# Meeting a Charged and Greasy Surface on ATP Synthase Subunit Delta

How does a small protein hold on to a surface that is greasy in one spot and charged in the next? Our target is ATP synthase subunit delta from Bacilli. Every structure and every outcome here is computed; nothing has been measured at the bench.

Target: MSQSTVANRYAQAIYELALSNNLLAEVGADLREIKTVLATNEEFMALLTAPKISTDRKKELIAQILTGAQPIVVNMVQFLIEKKRLNELTAVADQYQALSAAAQGTADAKVYSTRELTDGERAEISAAFGKLVGKGQLNITNIIDASLIGGVRVQIGNYIFDSTVASKLEDLKRTLVG

The site is built mostly from helices. Val37, Phe44, Leu47, Leu61 and Ile65 offer oily surface. Around them sit acids, Glu33, Glu42 and Glu43, and bases, Lys52 and Arg57. A partner must bury the oil without leaving the charges badly matched. Our binder is a 76-residue minibinder that meets this site mainly with its helices 3 and 4.

Starting design: SRERFLARMLELADIFQREGSDEAYRRLREALERNPKDRRLRRVFRVVDFIYKRARRNGKKLSYEMFIDIFRVFLD

Predicted complex (target, then binder):
Amino acid sequence: MSQSTVANRYAQAIYELALSNNLLAEVGADLREIKTVLATNEEFMALLTAPKISTDRKKELIAQILTGAQPIVVNMVQFLIEKKRLNELTAVADQYQALSAAAQGTADAKVYSTRELTDGERAEISAAFGKLVGKGQLNITNIIDASLIGGVRVQIGNYIFDSTVASKLEDLKRTLVG
Amino acid sequence: SRERFLARMLELADIFQREGSDEAYRRLREALERNPKDRRLRRVFRVVDFIYKRARRNGKKLSYEMFIDIFRVFLD
């Protein structure tokens, strides 16, 4: 609520780029690093904001501080320097962490079953498969499919976890033929 | 003092130009070890040490211009 609107826009933009490139963790680590470096070394902030040092030189310093970091992180910090908004960096990093944590804290899941899941069953599935994919819980959309005969099929992104009776019968048939 | 810091800056700049970044780094480190309570020198070294080590790790060298700019910021 007290976060800058500018910082929120920058954080959303870099979050979307990181997500689309499957680099959420890497970008997060790089943002935490630069945040920590500047928070524990006031000398870097003094250097990066000094009027005696040209903008091009400050951008060069950032590239050296962030050697090996994701280019989108380096470019974002250099952009903040160009716009004289380096003071927004902490807020950008914090908002990115919040966006990333929210995405990693839940995942959307389609759960196919022969009947509507109870609240208890949803909780059990969320805990079991959330843990399996590294999430605290799942946002479950329950889809009824009587052809499963029994059990559940859980789809999370590109992963399918199928413990249905129908699947077990197909597996058994293949094993006996093979 | 500011005068001592400026004298050090000029000395190390000369070393950097004649002998390169590695020797300038070593001499800066030694100067701080001999004068550990020198705040200006400590601030310069904190930045130089970070950049030097990161550049070396990536097969690059600390530039003379960057070295001097760091000193200039903490002179005043």

This is the first working design. Each step changes it, and a change is carried forward only if the prediction improves.

## R46E

Arg46, on binder helix 3, packs on the target's Asn41 and forms a salt bridge with its Glu43. Were the binder to carry R46E, how would it fare against the working design?

Likely much worse, by the prediction, so Arg46 stays. The new Glu46 sits close to the target's Glu43, acid facing acid. The likely reason is that an attraction has become a repulsion.

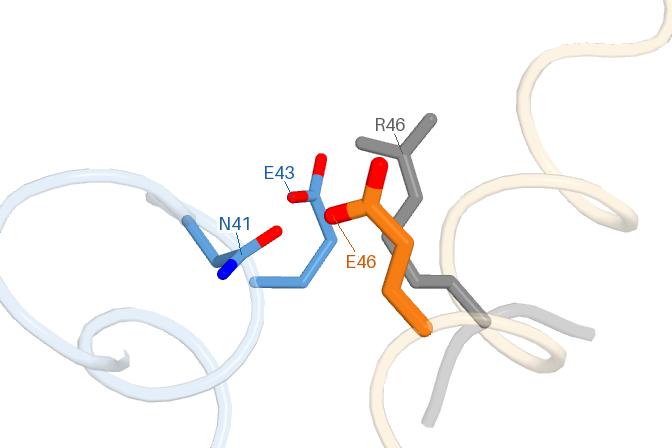
Close-up of R46E, with the old side chain in gray, the new one in orange, and the target's Asn41 and Glu43 in blue. These views use one predicted model apiece and draw its polar contacts as dashes; the text goes by what most predictions agree on, which may be fewer bonds.

## R43Q

One turn earlier on helix 3, Arg43 also packs on the target's Glu43 and pairs with it in a salt bridge. True or false: R43Q would cost the binder some of its binding to the target?

True; some binding is predicted to be lost, and the working design keeps its arginine. Gln43 still packs on Glu43, but the salt bridge is gone. Glutamine is polar yet uncharged, which probably explains the loss.

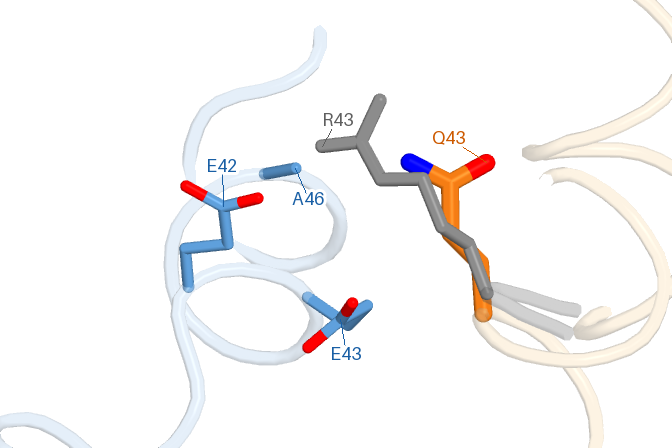
Close-up of R43Q, with the target's Glu42, Glu43 and Ala46.

## V73A

Now to helix 4, where the binder's Val73 packs on the target's Leu47, Ala50 and Ile53. Is the interaction likely to be reinforced by V73A?

No, it is likely undermined, and valine stays. Ala73 only grazes Leu47, and nearby the binder's Ile51 loses its packing on Phe44 and Asp69 its packing on Ile53. Alanine is smaller, so the simplest inference is that too little oily surface is left in contact.

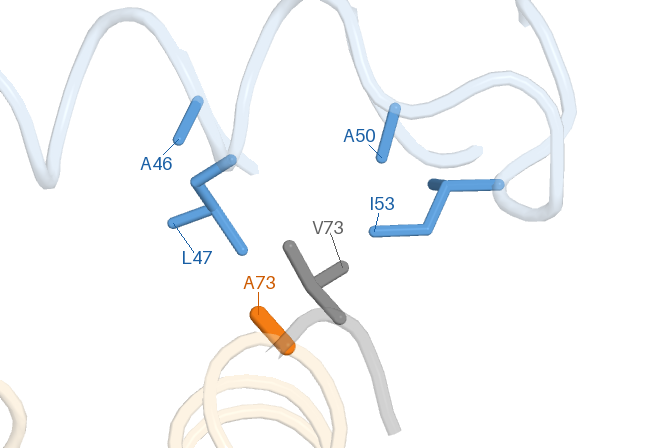
Close-up of V73A, with the target's Ala46, Leu47, Ala50 and Ile53.

## R54T

Arg54, on helix 3, does several jobs. It forms a salt bridge with the target's Glu33, its side chain hydrogen-bonds to the backbone of Ile65, and it packs on Ile65 and Thr67. Which label suits R54T: beneficial, detrimental or neutral?

Detrimental, the prediction says, and the working design is unchanged. Thr54 makes only slight contact with Gln64 and Ile65. Threonine is short and uncharged, so it probably cannot replace what the arginine does.

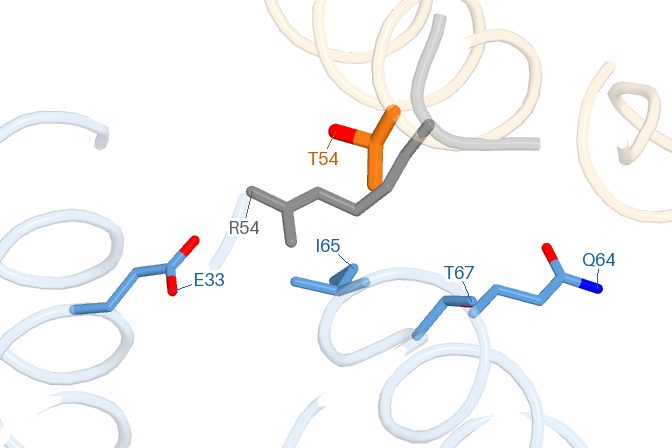
Close-up of R54T, with the target's Glu33, Gln64, Ile65 and Thr67.

## I70V

On helix 4, the binder's Ile70 packs on the target's Leu47. If we take a moment to check, does I70V give the target a stronger partner than the working design?

Yes, a stronger partner is predicted, and Val70 is carried forward. Valine, slightly smaller but just as oily, still packs on Leu47. Elsewhere Arg54 now packs on Leu66, and Asn58 hydrogen-bonds to the backbone of Thr67, while Glu65 lets go of Arg57. Those gains may contribute, though the contact at position 70 itself doesn't explain the improvement.

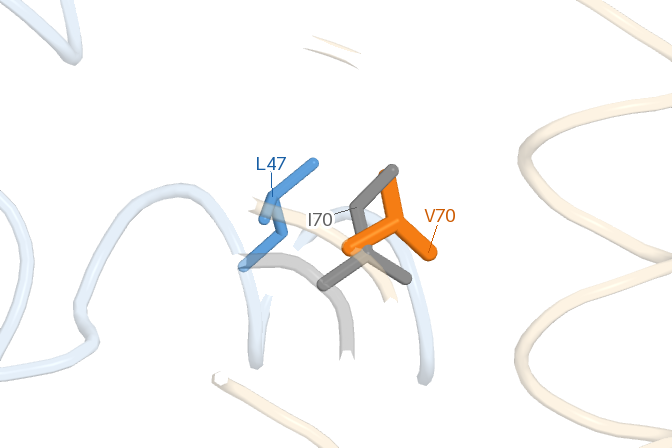
Close-up of I70V, with the target's Leu47.

## M9G

Met9 lies on helix 1 and has no steady contact with the target. M9G: keep or toss, as far as binding goes?

Keep; binding is predicted to improve, and Gly9 joins the working design. Yet glycine touches nothing on the target either, and no other contact changes. The contacts leave this gain unexplained, and it would be unwise to read a rule about glycine into it.

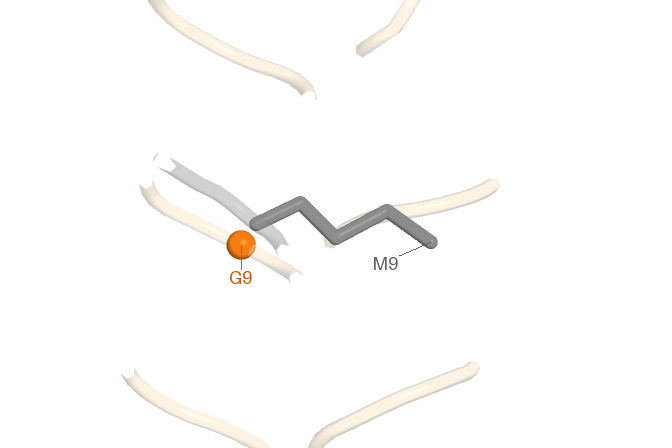
Close-up of M9G, where no target residue lies close enough to be drawn.

## K61S

Lys61 sits in a binder loop, again without a steady partner on the target. How would a binder carrying K61S compare with the working design?

Likely on par with it, so the lysine remains. Ser61 merely brushes the target's Gln64. Trading a charge for a small polar group probably matters little where neither side chain has a firm hold.

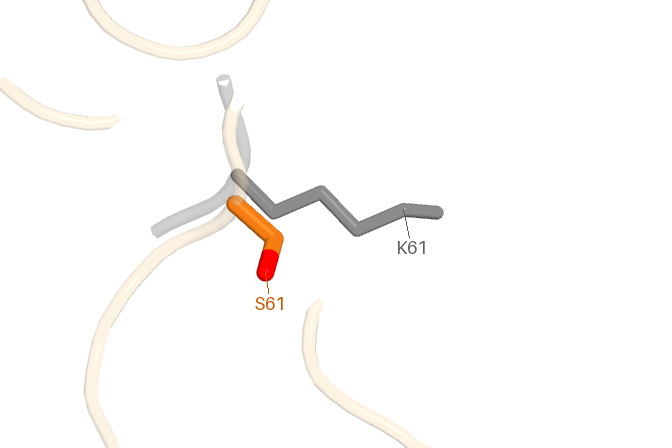
Close-up of K61S, where no target residue lies close enough to be drawn.

## F50H

Phe50, on helix 3, packs on the target's Val37, Phe44 and Ile65. True or false: F50H would cost the binder some of its binding?

False; binding is predicted to hold at about the same level. With no gain, phenylalanine stays. His50 keeps its packing on Val37 and Phe44 but loses Ile65. Nearby, Arg46 picks up packing on Glu43 while Arg43 loses its salt bridge there. Histidine is also aromatic, which may be why it serves nearly as well.

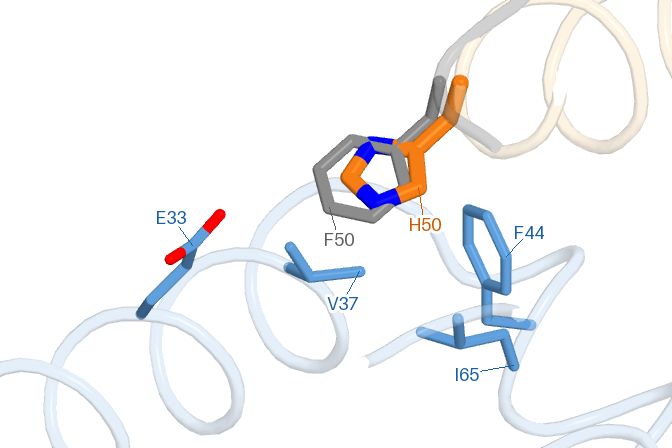
Close-up of F50H, with the target's Glu33, Val37, Phe44 and Ile65.

## R54T on the current design

The working design has changed since we last looked at Arg54. It still forms the salt bridge with the target's Glu33, but its side chain now hydrogen-bonds to the backbone of both Ile65 and Thr67, and it packs on Leu66 and Thr67. Is the interaction likely to be reinforced by R54T here?

No, it is likely undermined, and badly, so Arg54 remains. Thr54 packs on Ile65 but has neither the salt bridge nor the hydrogen bonds. The inference is the same as before: a short, neutral side chain gives up the charge that answers Glu33.

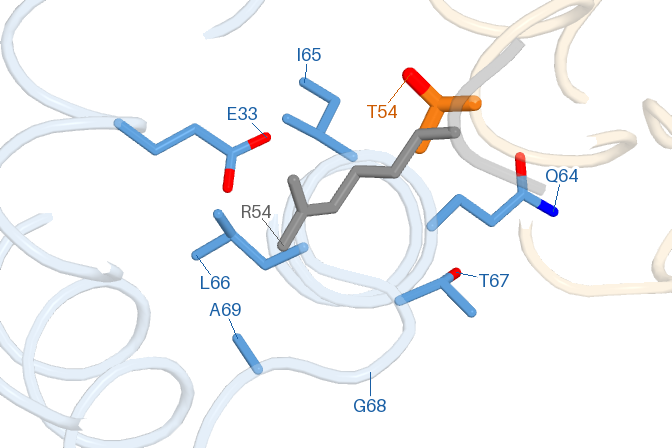
Close-up of R54T on the current design, with the target's Glu33, Gln64, Ile65, Leu66, Thr67, Gly68 and Ala69.

## A55L

Next door on helix 3, Ala55 makes only faint contact with the target's Thr67. Beneficial, detrimental or neutral: which is A55L?

Beneficial, by prediction, and Leu55 is carried forward. It packs on Gln64 and Ile65. There is a price, since Arg54 loses its packing on Leu66 and Thr67 and its hydrogen bond to the Thr67 backbone. A larger oily side chain covering more of the target probably outweighs that.

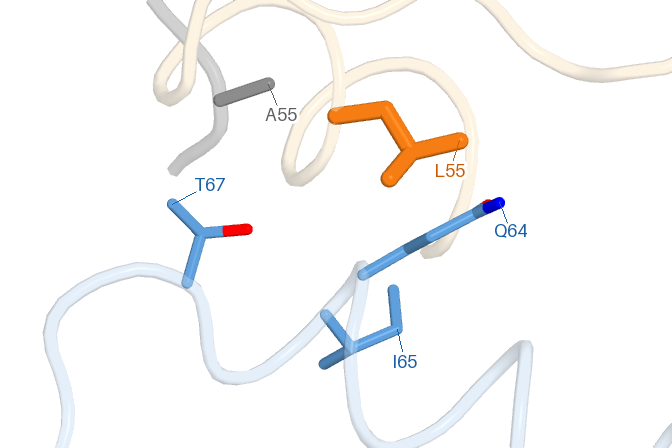
Close-up of A55L, with the target's Gln64, Ile65 and Thr67.

## M66T with V73A

Two mutations on helix 4 arrive together. Met66 packs on the target's Leu61; Val73 packs on Leu47, Ala50 and Ile53. Could we check whether M66T and V73A, as a pair, give the target a stronger partner than the working design?

Yes, a stronger one is predicted, and both are carried forward. Thr66 packs on Leu61 and Gln64 and hydrogen-bonds to Gln64. Ala73 keeps Leu47 and Ile53 but loses Ala50. The polar match at Gln64 may help, but the pair was never split on this design. Remember that V73A alone, on the starting design, was predicted to weaken binding.

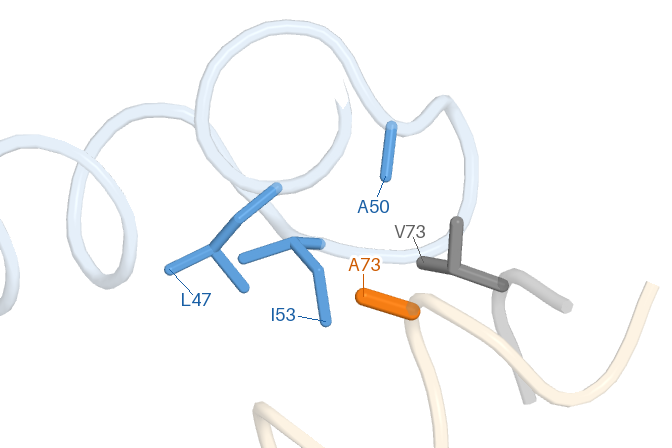
Close-up of V73A from this pair, with the target's Leu47, Ala50 and Ile53.

## I51A

Ile51, on helix 3, packs on the target's Ile65. I51A: keep or toss?

Toss; binding is predicted to worsen, and isoleucine stays. Ala51 still packs on Ile65, but Arg43 loses its salt bridge with Glu42, and Thr66 no longer packs on Gln64. Alanine offers less oily surface, which is the likely cause.

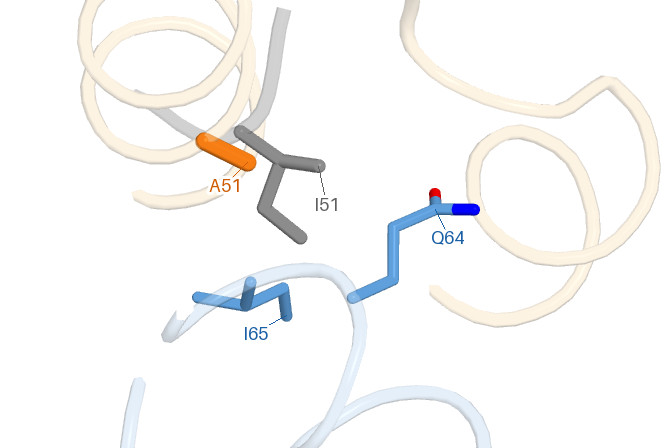
Close-up of I51A, with the target's Gln64 and Ile65.

## F50Y

Back to Phe50, packed on the target's Val37, Phe44 and Ile65. How would the binder fare with F50Y?

Likely on par with the working design, which therefore keeps phenylalanine. Tyr50 packs on the same three residues. It keeps the aromatic ring, and its added hydroxyl finds no new partner, which fits the level result.

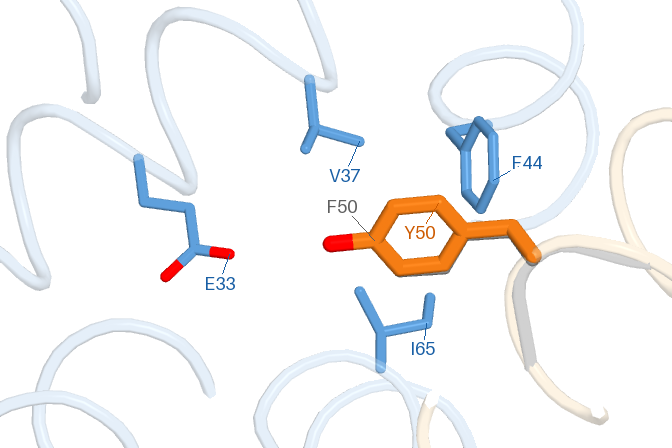
Close-up of F50Y, with the target's Glu33, Val37, Phe44 and Ile65.

## R2E with A73I

Another pair. Arg2, on helix 1, sits near the target's Lys52, two positive charges together; Ala73 packs on Leu47 and Ile53. True or false: R2E and A73I together would cost the binder some of its binding?

True, and the predicted loss is large, so neither is carried forward. Glu2 has no steady contact, while Ile73 packs on Leu47, Ile53 and also Ala50. On paper both changes look reasonable. The contacts don't explain the loss, and the pair doesn't tell us which mutation is to blame.

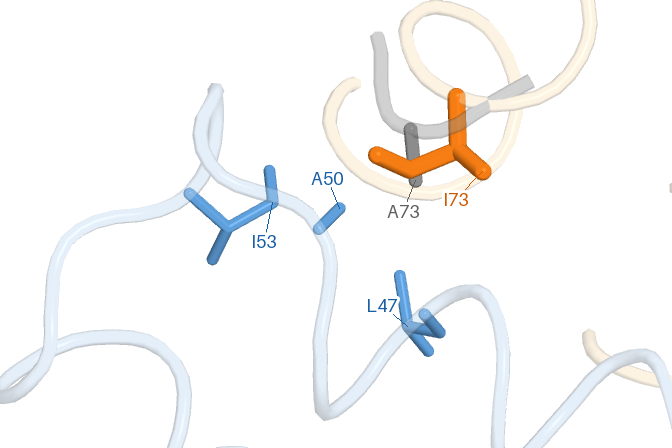
Close-up of A73I from this pair, with the target's Leu47, Ala50 and Ile53.

## F74V

Phe74, near the end of helix 4, packs on the target's Glu43. Is the interaction likely to be reinforced by F74V?

No, it is likely undermined, and severely; phenylalanine stays. Val74 has no steady contact with the target. Valine is smaller and lacks the ring, so it probably cannot fill the same place.

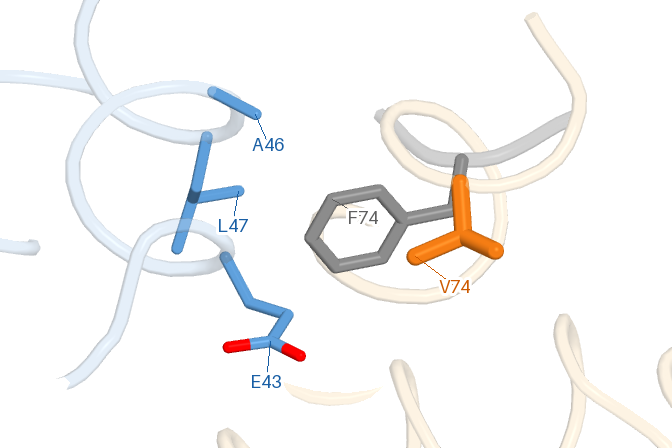
Close-up of F74V, with the target's Glu43, Ala46 and Leu47.

## The design that remains

The best design is the one carrying I70V, M9G, A55L, M66T and V73A. It is predicted to bind far better than the starting design, and its modelled interface is confident.

Final design: SRERFLARGLELADIFQREGSDEAYRRLREALERNPKDRRLRRVFRVVDFIYKRLRRNGKKLSYETFIDVFRAFLD

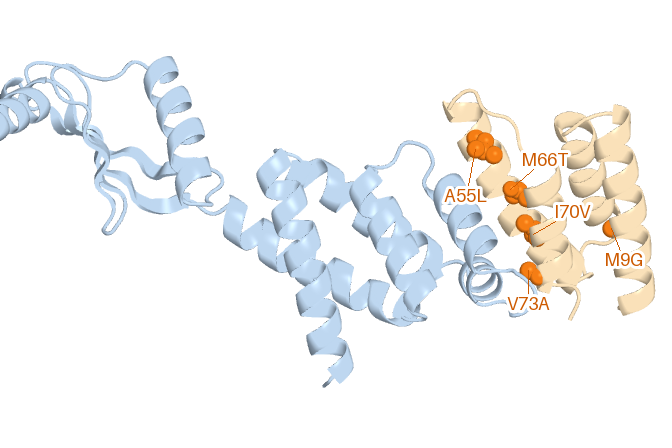
The whole final complex, with the target in pale blue, the binder in pale orange, and the side chains that differ from the start as orange spheres.

## What this target wants from a binder

So what do the predictions favor? On helix 3, positive charge facing the target's acids. Position 54 wants arginine, which answers Glu33 and reaches the backbone of Ile65 and Thr67; threonine fails there on two backgrounds. Positions 43 and 46 also favor arginine, near Glu42 and Glu43. Avoid a negative charge at 46 above all.

Between those charges, the predictions favor oily side chains: isoleucine rather than alanine at 51, and leucine rather than alanine at 55. Position 50 seems to want an aromatic ring, with phenylalanine, tyrosine and histidine nearly interchangeable.

On helix 4, valine suits position 70 against Leu47, and position 74 favors phenylalanine over valine. Position 73 depends on its surroundings: alanine looks poor alone on the starting design, yet belongs to a favorable pair with Thr66, and isoleucine appears only in an unfavorable pair. Threonine at 66 is promising but not proven separately. Asp69 and Asp76, in salt bridges with the target's Arg57 and Lys52, look worth keeping, though neither was varied.

Away from the contacts, be modest. Serine at 61 changes little, and glycine at 9 helps for reasons the interface doesn't show.